The target was a ubiquitin-like domain-containing protein from poppy (Papaver), and the sequence shown may be one domain of it. The site combined strand, loop and helix surfaces, with hydrophobic side chains set among charged ones. The binder was an antibody Fv. All structures were modeled, so every effect on binding is a prediction, not a measurement.

Target sequence: MSAVTSVGLEDYGTATREQAGFITVKVIYNVDKTEIFFRIRSNVQLCKLMIAYGARKDLDIKYLRFLFNGIVIKPHQTPIKLGMEDGDEIDCMQEVGGGGYAYANHQT

Starting Fv: VH: QVQLVQSGAEVKKPGASVKVSCKASGYTFTDYVIHWVRQAPGQGLEWMGRIDPVFGITKYAPRLQDRVTMTRDTSTSTVYMELSSLRSEDTAVYYCASGEIGPEYWGQGTTVTVSS VL: DVVMTQSPLSLPVTLGQPASISCKSSQSLSPRKIAAYSNWFQQRPGQSPRRLIYQLSNRDPGVPDRFSGSGSGTDFTLKISRVEAEDVGVYYCLQMVQGADLFGQGTRLEIK

Folding the sequences together gives this model.
């Protein structure tokens, strides 16, 4: 794999990974439509947002699925890599564990 | 060695429906969104829509949204694209594609011919 | 309605010479969105499309170094530094933002 030699070709302007600015993003929970805003560096690994979100909502993040622009967010991805900007929205969804969410929806 | 294997060619009459399957292997099926793209003879690529395999959440191209339905079966790692009320202009090769960021891996294509 | 305009649509090139294909969205996108969601595909006759470039400038594995991608304002560009006979085919841009993915019309590259 020769990926190391291409690092310099992705420099857009003066910003570096360490100098990336902050953005504010909104996380919307699909169960109750609550919204939580996070101010994060645009180069942070999004696992940190997921962990902070789980702590804030008192939810176990291994049962959550985070989507942005139709893309499943992976823990190592960053706002810059996903093209997130100030004011963008992330959908937080609860993953189905063997049909449990369908039963819960039926009950309500 | 991600693979997307599609169902075989179809010949249909105008007004019928077609359902094309796409079976994924070589990766965890729920990790990536699946796209459908078609190409009429001698024409360019037309994005039809995408489906999230976990929740079945779809997004369809506006000009097809009244006729296209995408579904999935997680037990067989398979997505389906169904196009109803077929017209001659729906004659095309239909592709499924998958990937972490957009359509990286492509199926072999399924030829659908609509003729009277 | 958002359209992707690809230019040129036909590109005859002499072997060994450079080639350049550009793509433009009718709707303005920020540089970050262009960088995240601009892609290039190659389709040889009778084959499925093959992605060459993702996220504006990253080559997929196995794509030769003579292919490169870049962006300027609302435009993004695929360049081939020296065209080879195997490069014959149709090239498509794709942009995945705006609620739906949009392909350009295609550029047919031929050796003259």
């Amino acid at each position: 794999m020769s990926a190391v030699t291409s690092v310099g070709l992705e420099d857009y302007g003066t910003a570096t990974r360490e100098q990336a600015g902050f953005i504010t993003v909104k996380v919307i929970y699909n169960v109750d439509k609550t919204e939580i805003f996070f101010r994060i560096r645009s180069n942070v690994q999004l696992c940190k947002l997921m962990i902070a979100y789980g702590a804030r909502k008192d939810l176990d993040i291994k049962y959550l699925r985070f989507l942005f622009n139709g893309i499943v967010i992976k823990p190592h991805q960053t706002p810059i890599k996903l093209g997130m900007e100030d004011g963008d929205e992330i959908d937080c969804m609860q993953e189905v564990g063997g049909g449990g969410y369908a039963y819960a929806n039926h009950q309500t | 060695q991600v693979q997307l294997v599609q169902s075989g060619a179809e010949v249909k009459k105008p007004g019928a429906s077609v359902k094309v399957s796409c079976k994924a292997s070589g990766y965890t099926f729920t990790d990536y969104v699946i796209h459908w793209v078609r190409q009429a003879p001698g024409q360019g690529l037309e994005w039809m829509g995408r489906i999230d395999p976990v929740f079945g959440i779809t997004k369809y191209a506006p000009r097809l949204q009244d006729r296209v339905t995408m579904t999935r079966d997680t037990s067989t790692s398979t997505v389906y694209m169904e196009l109803s009320s077929l017209r001659s202009e729906d004659t095309a090769v239909y592709y499924c594609a998958s990937g972490e960021i957009g359509p990286e891996y492509w199926g072999q294509g399924t030829t659908v011919t609509v003729s009277s | 309605d958002v359209v992707m305009t690809q230019s040129p649509l036909s590109l005859p090139v002499t072997l060994g010479q450079p080639a350049s294909i550009s793509c433009k969205s009718s709707q303005s996108l920020s540089p970050r969105k262009i960088a995240a969601y601009s892609n290039w595909f190659q389709q040889r006759p009778g084959q499925s499309p093959r992605r060459l470039i993702y996220q504006l400038s990253n080559r997929d594995p196995g794509v030769p170094d003579r292919f490169s991608g870049s962006g300027s304002g609302t435009d993004f560009t695929l360049k081939i530094s020296r065209v080879e006979a195997e490069d014959v085919g149709v090239y498509y841009c794709l942009q995945m933002v705006q609620g739906a993915d949009l392909f350009g019309q295609g550029t047919r590259l031929e050796i003259k």

Residues are numbered sequentially along each chain. H: and L: mark the binder's heavy and light chains, and target residues have no prefix. Initially, the heavy chain covered Arg65, Gly70, Lys74 and Met93–Glu95, while CDR-L1 lay along Leu82–Asp88.

## Variant 1

H:Phe55→Arg replaced a CDR-H2 ring that rested against Arg65, Met93, Gln94 and Glu95. Predicted binding was essentially unchanged, and the starting design remained the current lead. The arginine kept Met93 and Gln94, while H:Val54 picked up Glu95 and H:Asp52 reached Leu67, possibly compensating for the ring.

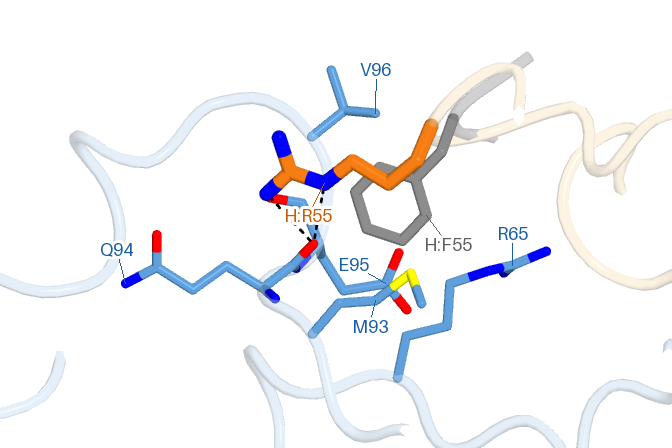
H:Phe55→Arg is shown with the old side chain in gray, the new one in orange and target residues, including Arg65 and Met93, in blue. Here and below, any dashes link polar atoms that lie close in one sampled model; the discussion ignores those that don't recur across predictions.

## Variant 2

This variant combined H:Thr30→Glu, H:Arg50→Thr and L:Tyr37→Ser. The threonine's backbone had hydrogen-bonded to Arg65, the arginine had contacted Gly70, and the tyrosine had lain against Ile71 and Leu82, bonding to the latter's backbone. The set left predicted binding about the same. The Arg65 bond survived, but H:Thr50 and L:Ser37 made no stable contact. New packing of L:Ala36 on Leu82 and L:Arg32 on Ile80 may have offset the losses.

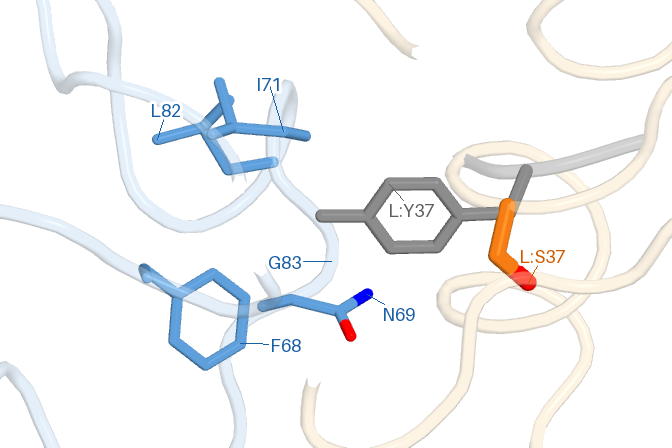
L:Tyr37→Ser is shown beside Phe68, Asn69, Ile71 and Leu82.

## Variant 3

H:Val33→Leu lengthened a CDR-H1 side chain that only grazed Gly70. Predicted binding improved greatly, and this variant became the current lead. Leucine settled against Gly70, and L:Ala36 gained contact with Leu82. Glycine leaves its backbone exposed, and the longer side chain probably filled the space above it.

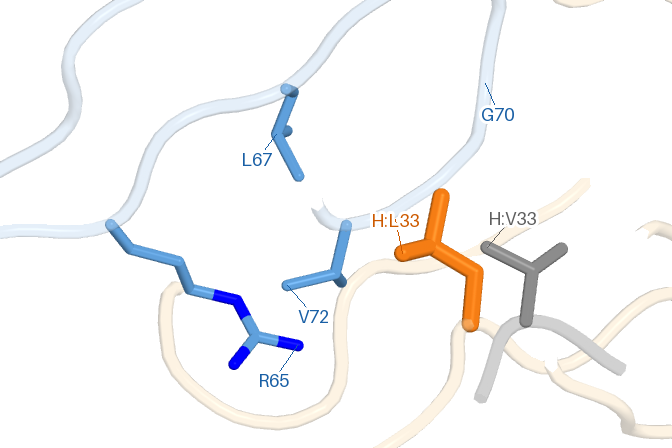
H:Val33→Leu is shown with Leu67, Gly70 and Val72.

## Variant 4

In CDR-H3, H:Ile101→Leu altered the branching of a side chain resting on Ile71. Predicted binding did not change appreciably. Leucine only brushed Ile71, Gln77 and Leu82, suggesting that close packing here contributed little.

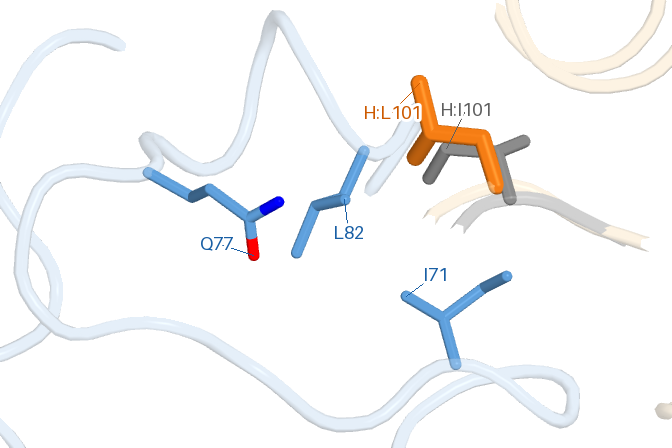
H:Ile101→Leu is shown near Ile71, Gln77 and Leu82.

## Variant 5

H:Phe55→Thr, H:Gly56→Val and L:Arg32→Leu were made together. The phenylalanine had covered Arg65, Met93–Glu95 and Tyr101, and the glycine had no stable partner. The arginine had contacted Ile80, Gly83 and Glu85 and bonded to the Met84 backbone. Predicted binding was reduced. The new heavy-chain residues made only marginal contact, L:Leu32 retained just Gly83, and H:Arg50 left Gly70. Lost packing and the missing hydrogen bond were plausible causes, though no mutation was isolated.

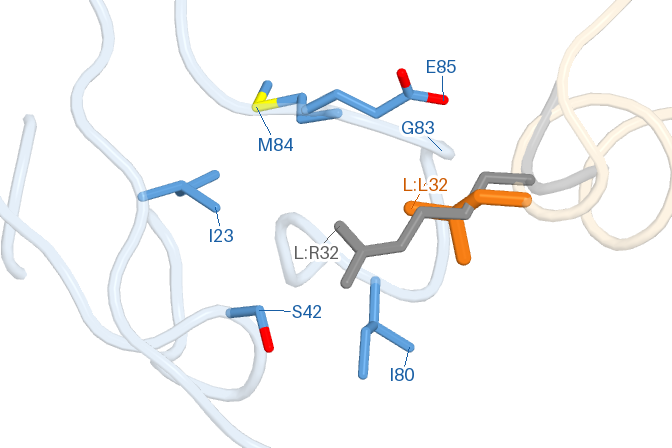
L:Arg32→Leu is shown with Ile80, Gly83, Met84 and Glu85.

## Variant 6

H:Phe55→Leu exchanged the same ring over Arg65, Met93–Glu95 and Tyr101 for an aliphatic group. Predicted binding was effectively unchanged. Leucine held Arg65 and Met93, and H:Val54 again reached Glu95. As with arginine, a side chain long enough to meet Met93 appeared sufficient.

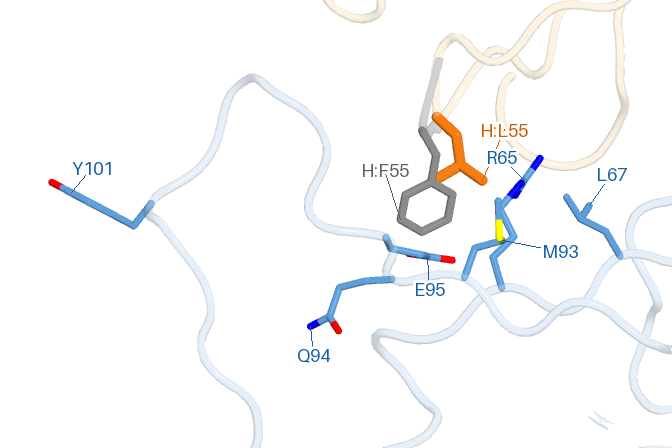
H:Phe55→Leu is shown with Arg65, Met93, Glu95 and Tyr101.

## Variant 7

H:Pro53→Leu replaced a CDR-H2 proline in glancing contact with Arg65. The mutation reduced predicted binding. Leucine found no stable partner, and the salt bridge between H:Asp31 and Lys74 disappeared. The rigid proline may have helped position the neighboring loops.

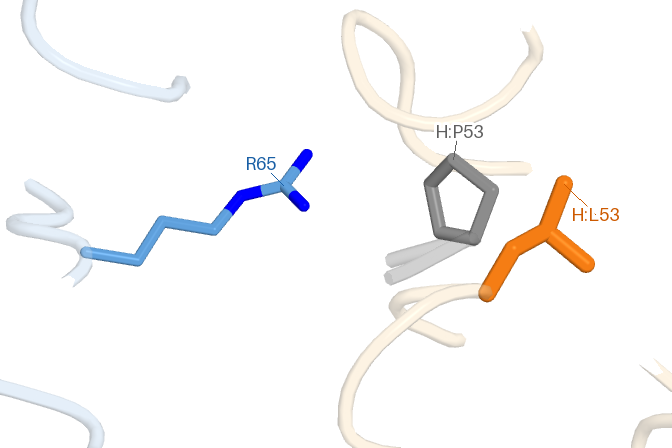
H:Pro53→Leu is shown next to Arg65.

## Variant 8

H:Ile57→Tyr, H:Thr58→His and L:Ala35→Met were combined. Of the old residues, only the isoleucine had engaged the target, at Met93 and Tyr103. Predicted binding improved, and all three mutations entered the current lead.

H:Tyr57 kept those contacts, added Ala102, and hydrogen-bonded to Asn30 and the Gln94 backbone. H:His58 lightly touched His106, L:Met35 grazed Thr16, and H:Leu33 gained Val72. Tyrosine's ring and hydroxyl seemed suited to this partly polar surface, but its share of the gain was not separated from the others.

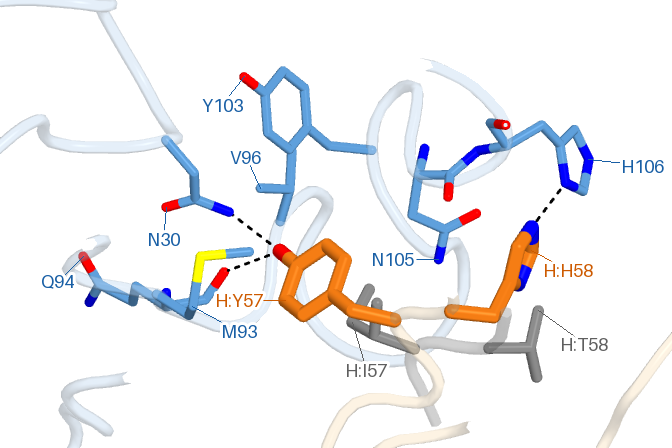
H:Ile57→Tyr and H:Thr58→His are shown with Asn30, Met93, Gln94, Tyr103 and His106.

## Variant 9

H:Lys59→His changed a CDR-H2 residue with no persistent target contact. Predicted binding was sharply reduced, even though histidine packed against Gln107 and hydrogen-bonded to it. The contacts did not explain the loss.

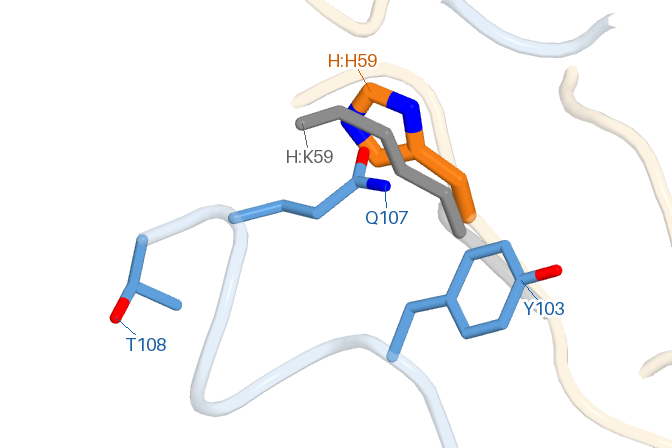
H:Lys59→His is shown near Tyr103, Gln107 and Thr108.

## Variant 10

The light chain received L:Pro31→Arg, L:Arg32→Ile and L:Gly99→His. The proline had rested on Tyr12, the arginine had contacted Gly83 and Glu85 and bonded to the Met84 backbone, and the glycine's backbone had bonded to Asn69. Together they reduced predicted binding. The Tyr12 contact and those hydrogen bonds were lost, and the Fv shifted, giving up heavy-chain hydrogen bonds to Lys74 and Gln94 while gaining contact with Glu89 and Asp91. Replacing proline and glycine may have reshaped the loops.

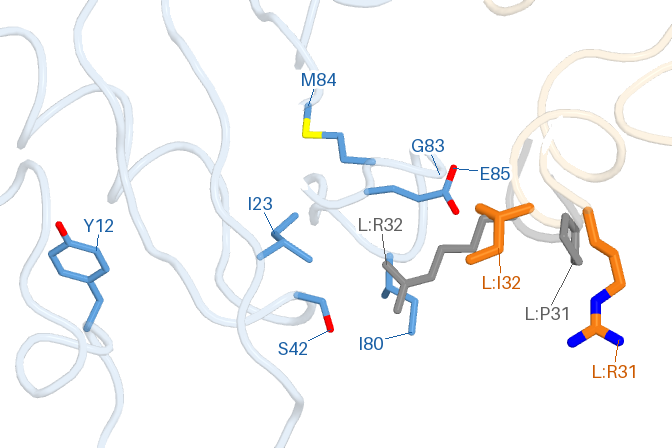
L:Pro31→Arg and L:Arg32→Ile are shown with Tyr12, Gly83, Met84 and Glu85.

## Variant 11

This variant carried H:Asp52→Asn, L:Tyr37→Phe and L:Gln98→Asn. The aspartate had formed a salt bridge with Arg65, and the glutamine's backbone had bonded to Asn69. The tyrosine lay against Phe68, Asn69 and Leu82, still bonded to the Leu82 backbone. Predicted binding was reduced. In a shifted pose, H:Asn52 bonded to the Gly70 backbone instead, L:Phe37 made only faint contact, and L:Asn98 disengaged. Removing the charge or the hydroxyl could each have loosened an anchor.

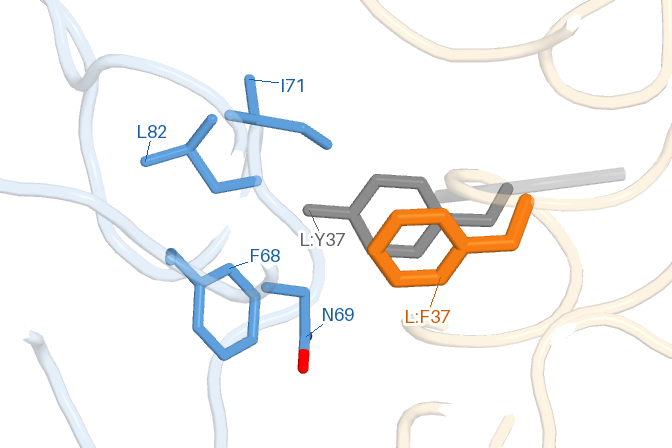
L:Tyr37→Phe is shown with Phe68, Asn69, Ile71 and Leu82.

## Variant 12

H:His58→Ala trimmed a side chain that only skimmed His106. A large reduction in predicted binding followed. Alanine made no stable contact, and neighboring H:Tyr57 lost its Gln94 hydrogen bond and its packing against Tyr103. The histidine may therefore have acted indirectly, by supporting the tyrosine's position.

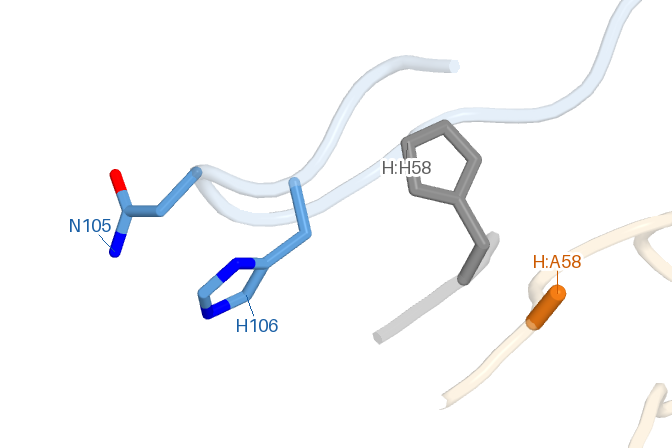
H:His58→Ala is shown beside Asn105 and His106.

## Variant 13

L:Lys33→Asp, L:Met96→Thr and L:Gly99→Asn were introduced together. The lysine had formed salt bridges with Glu85 and Asp88 and bonded to the Gly83 backbone, while both CDR-L3 residues had bonded to Asn69 through their backbones. Predicted binding was greatly reduced, and the Fv could not be placed reliably on the target. Repulsion between the aspartate and the acidic patch was plausible, but the CDR-L3 mutations may also have contributed.

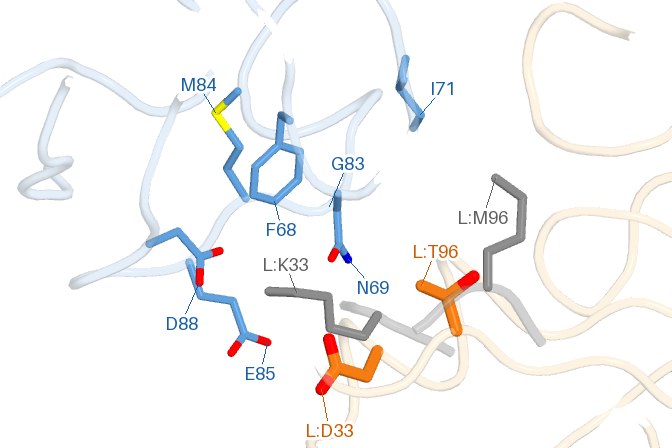
L:Lys33→Asp and L:Met96→Thr are shown with Asn69, Gly83, Glu85 and Asp88.

## Variant 14

L:Tyr37→Met put a flexible chain in place of the ring that contacted Phe68, Asn69 and Leu82. This strongly reduced predicted binding. Methionine kept only Asn69, probably because it could supply neither the broad ring surface nor the hydrogen bond to the Leu82 backbone.

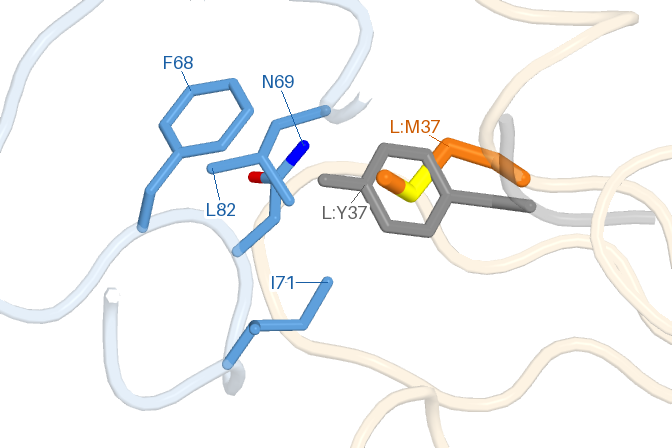
L:Tyr37→Met is shown among Phe68, Asn69, Ile71 and Leu82.

## Variant 15

L:Tyr37→Ser, now made alone, removed the same ring from Phe68, Asn69 and Leu82. Predicted binding was again greatly reduced. Serine made no lasting contact, L:Met96 and L:Gly99 lost their bonds to Asn69, and L:Lys33 lost its salt bridge to Glu85.

Variant 2 had tolerated this mutation, but with different accompanying mutations and in a design that lacked those interactions. The tyrosine's importance thus appeared to depend on the network around it.

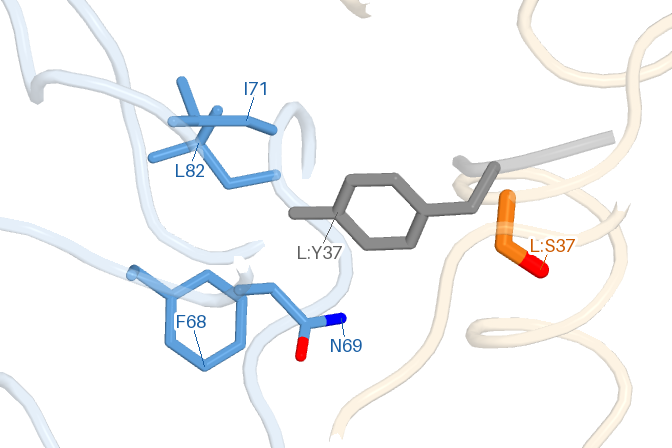
L:Tyr37→Ser is shown with Phe68, Asn69, Ile71 and Leu82.

## Variant 16

L:Ser57→Asn altered a CDR-L2 residue without stable target contact. Predicted binding stayed about level. Asparagine likewise found no partner, consistent with a peripheral position. Elsewhere, L:Gln55 gained packing against Lys81 and H:Tyr57 lost Tyr103.

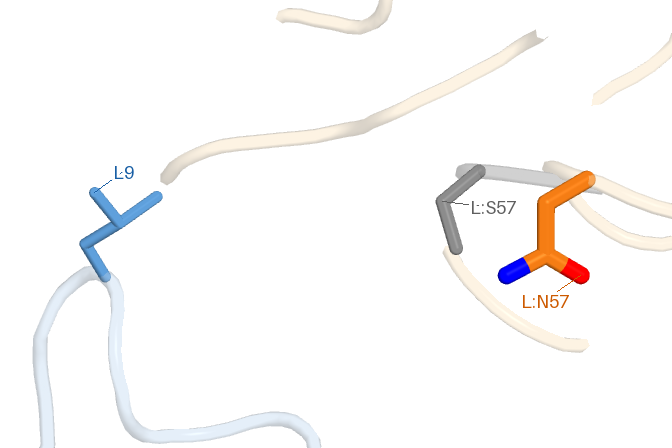
L:Ser57→Asn is shown with Leu9.

## Final design and target preferences

Variant 8 was the best design overall, carrying H:Val33→Leu, H:Ile57→Tyr, H:Thr58→His and L:Ala35→Met. Its predicted binding was greatly improved over the start, and its interface was modeled with moderate confidence.

Final Fv: VH: QVQLVQSGAEVKKPGASVKVSCKASGYTFTDYLIHWVRQAPGQGLEWMGRIDPVFGYHKYAPRLQDRVTMTRDTSTSTVYMELSSLRSEDTAVYYCASGEIGPEYWGQGTTVTVSS VL: DVVMTQSPLSLPVTLGQPASISCKSSQSLSPRKIMAYSNWFQQRPGQSPRRLIYQLSNRDPGVPDRFSGSGSGTDFTLKISRVEAEDVGVYYCLQMVQGADLFGQGTRLEIK

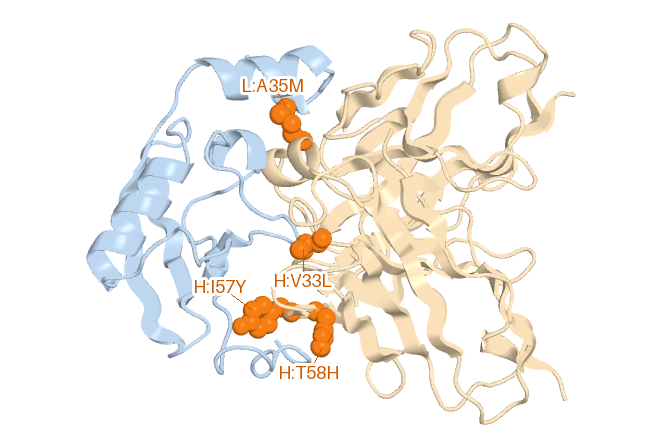
The final complex is shown with the target in pale blue, the binder in pale orange and side chains that differ from the start as orange spheres.

On the heavy chain, the predictions most clearly favored leucine at H:33, with enough hydrophobic reach to cover Gly70. They also favored a set containing H:Tyr57, whose ring and hydroxyl spanned Met93 and nearby polar groups, with H:His58 beside it. The best models kept the acidic H:Asp31 and H:Asp52 opposite Lys74 and Arg65. On the light chain, they kept the basic L:Arg32 and L:Lys33 along Gly83–Asp88, L:Tyr37 against Phe68 and Leu82, and the CDR-L3 backbone on Asn69.

H:55 accepted leucine or arginine, H:101 leucine and L:57 asparagine, all without gain. The predictions disfavored methionine or serine at L:37 in the final interface, as well as combinations that removed or reversed the charges at H:52, L:32 or L:33. They also disfavored the replacements tried at H:Pro53, H:His58 and H:Lys59, so sparse target contact did not mean that a residue was free to change.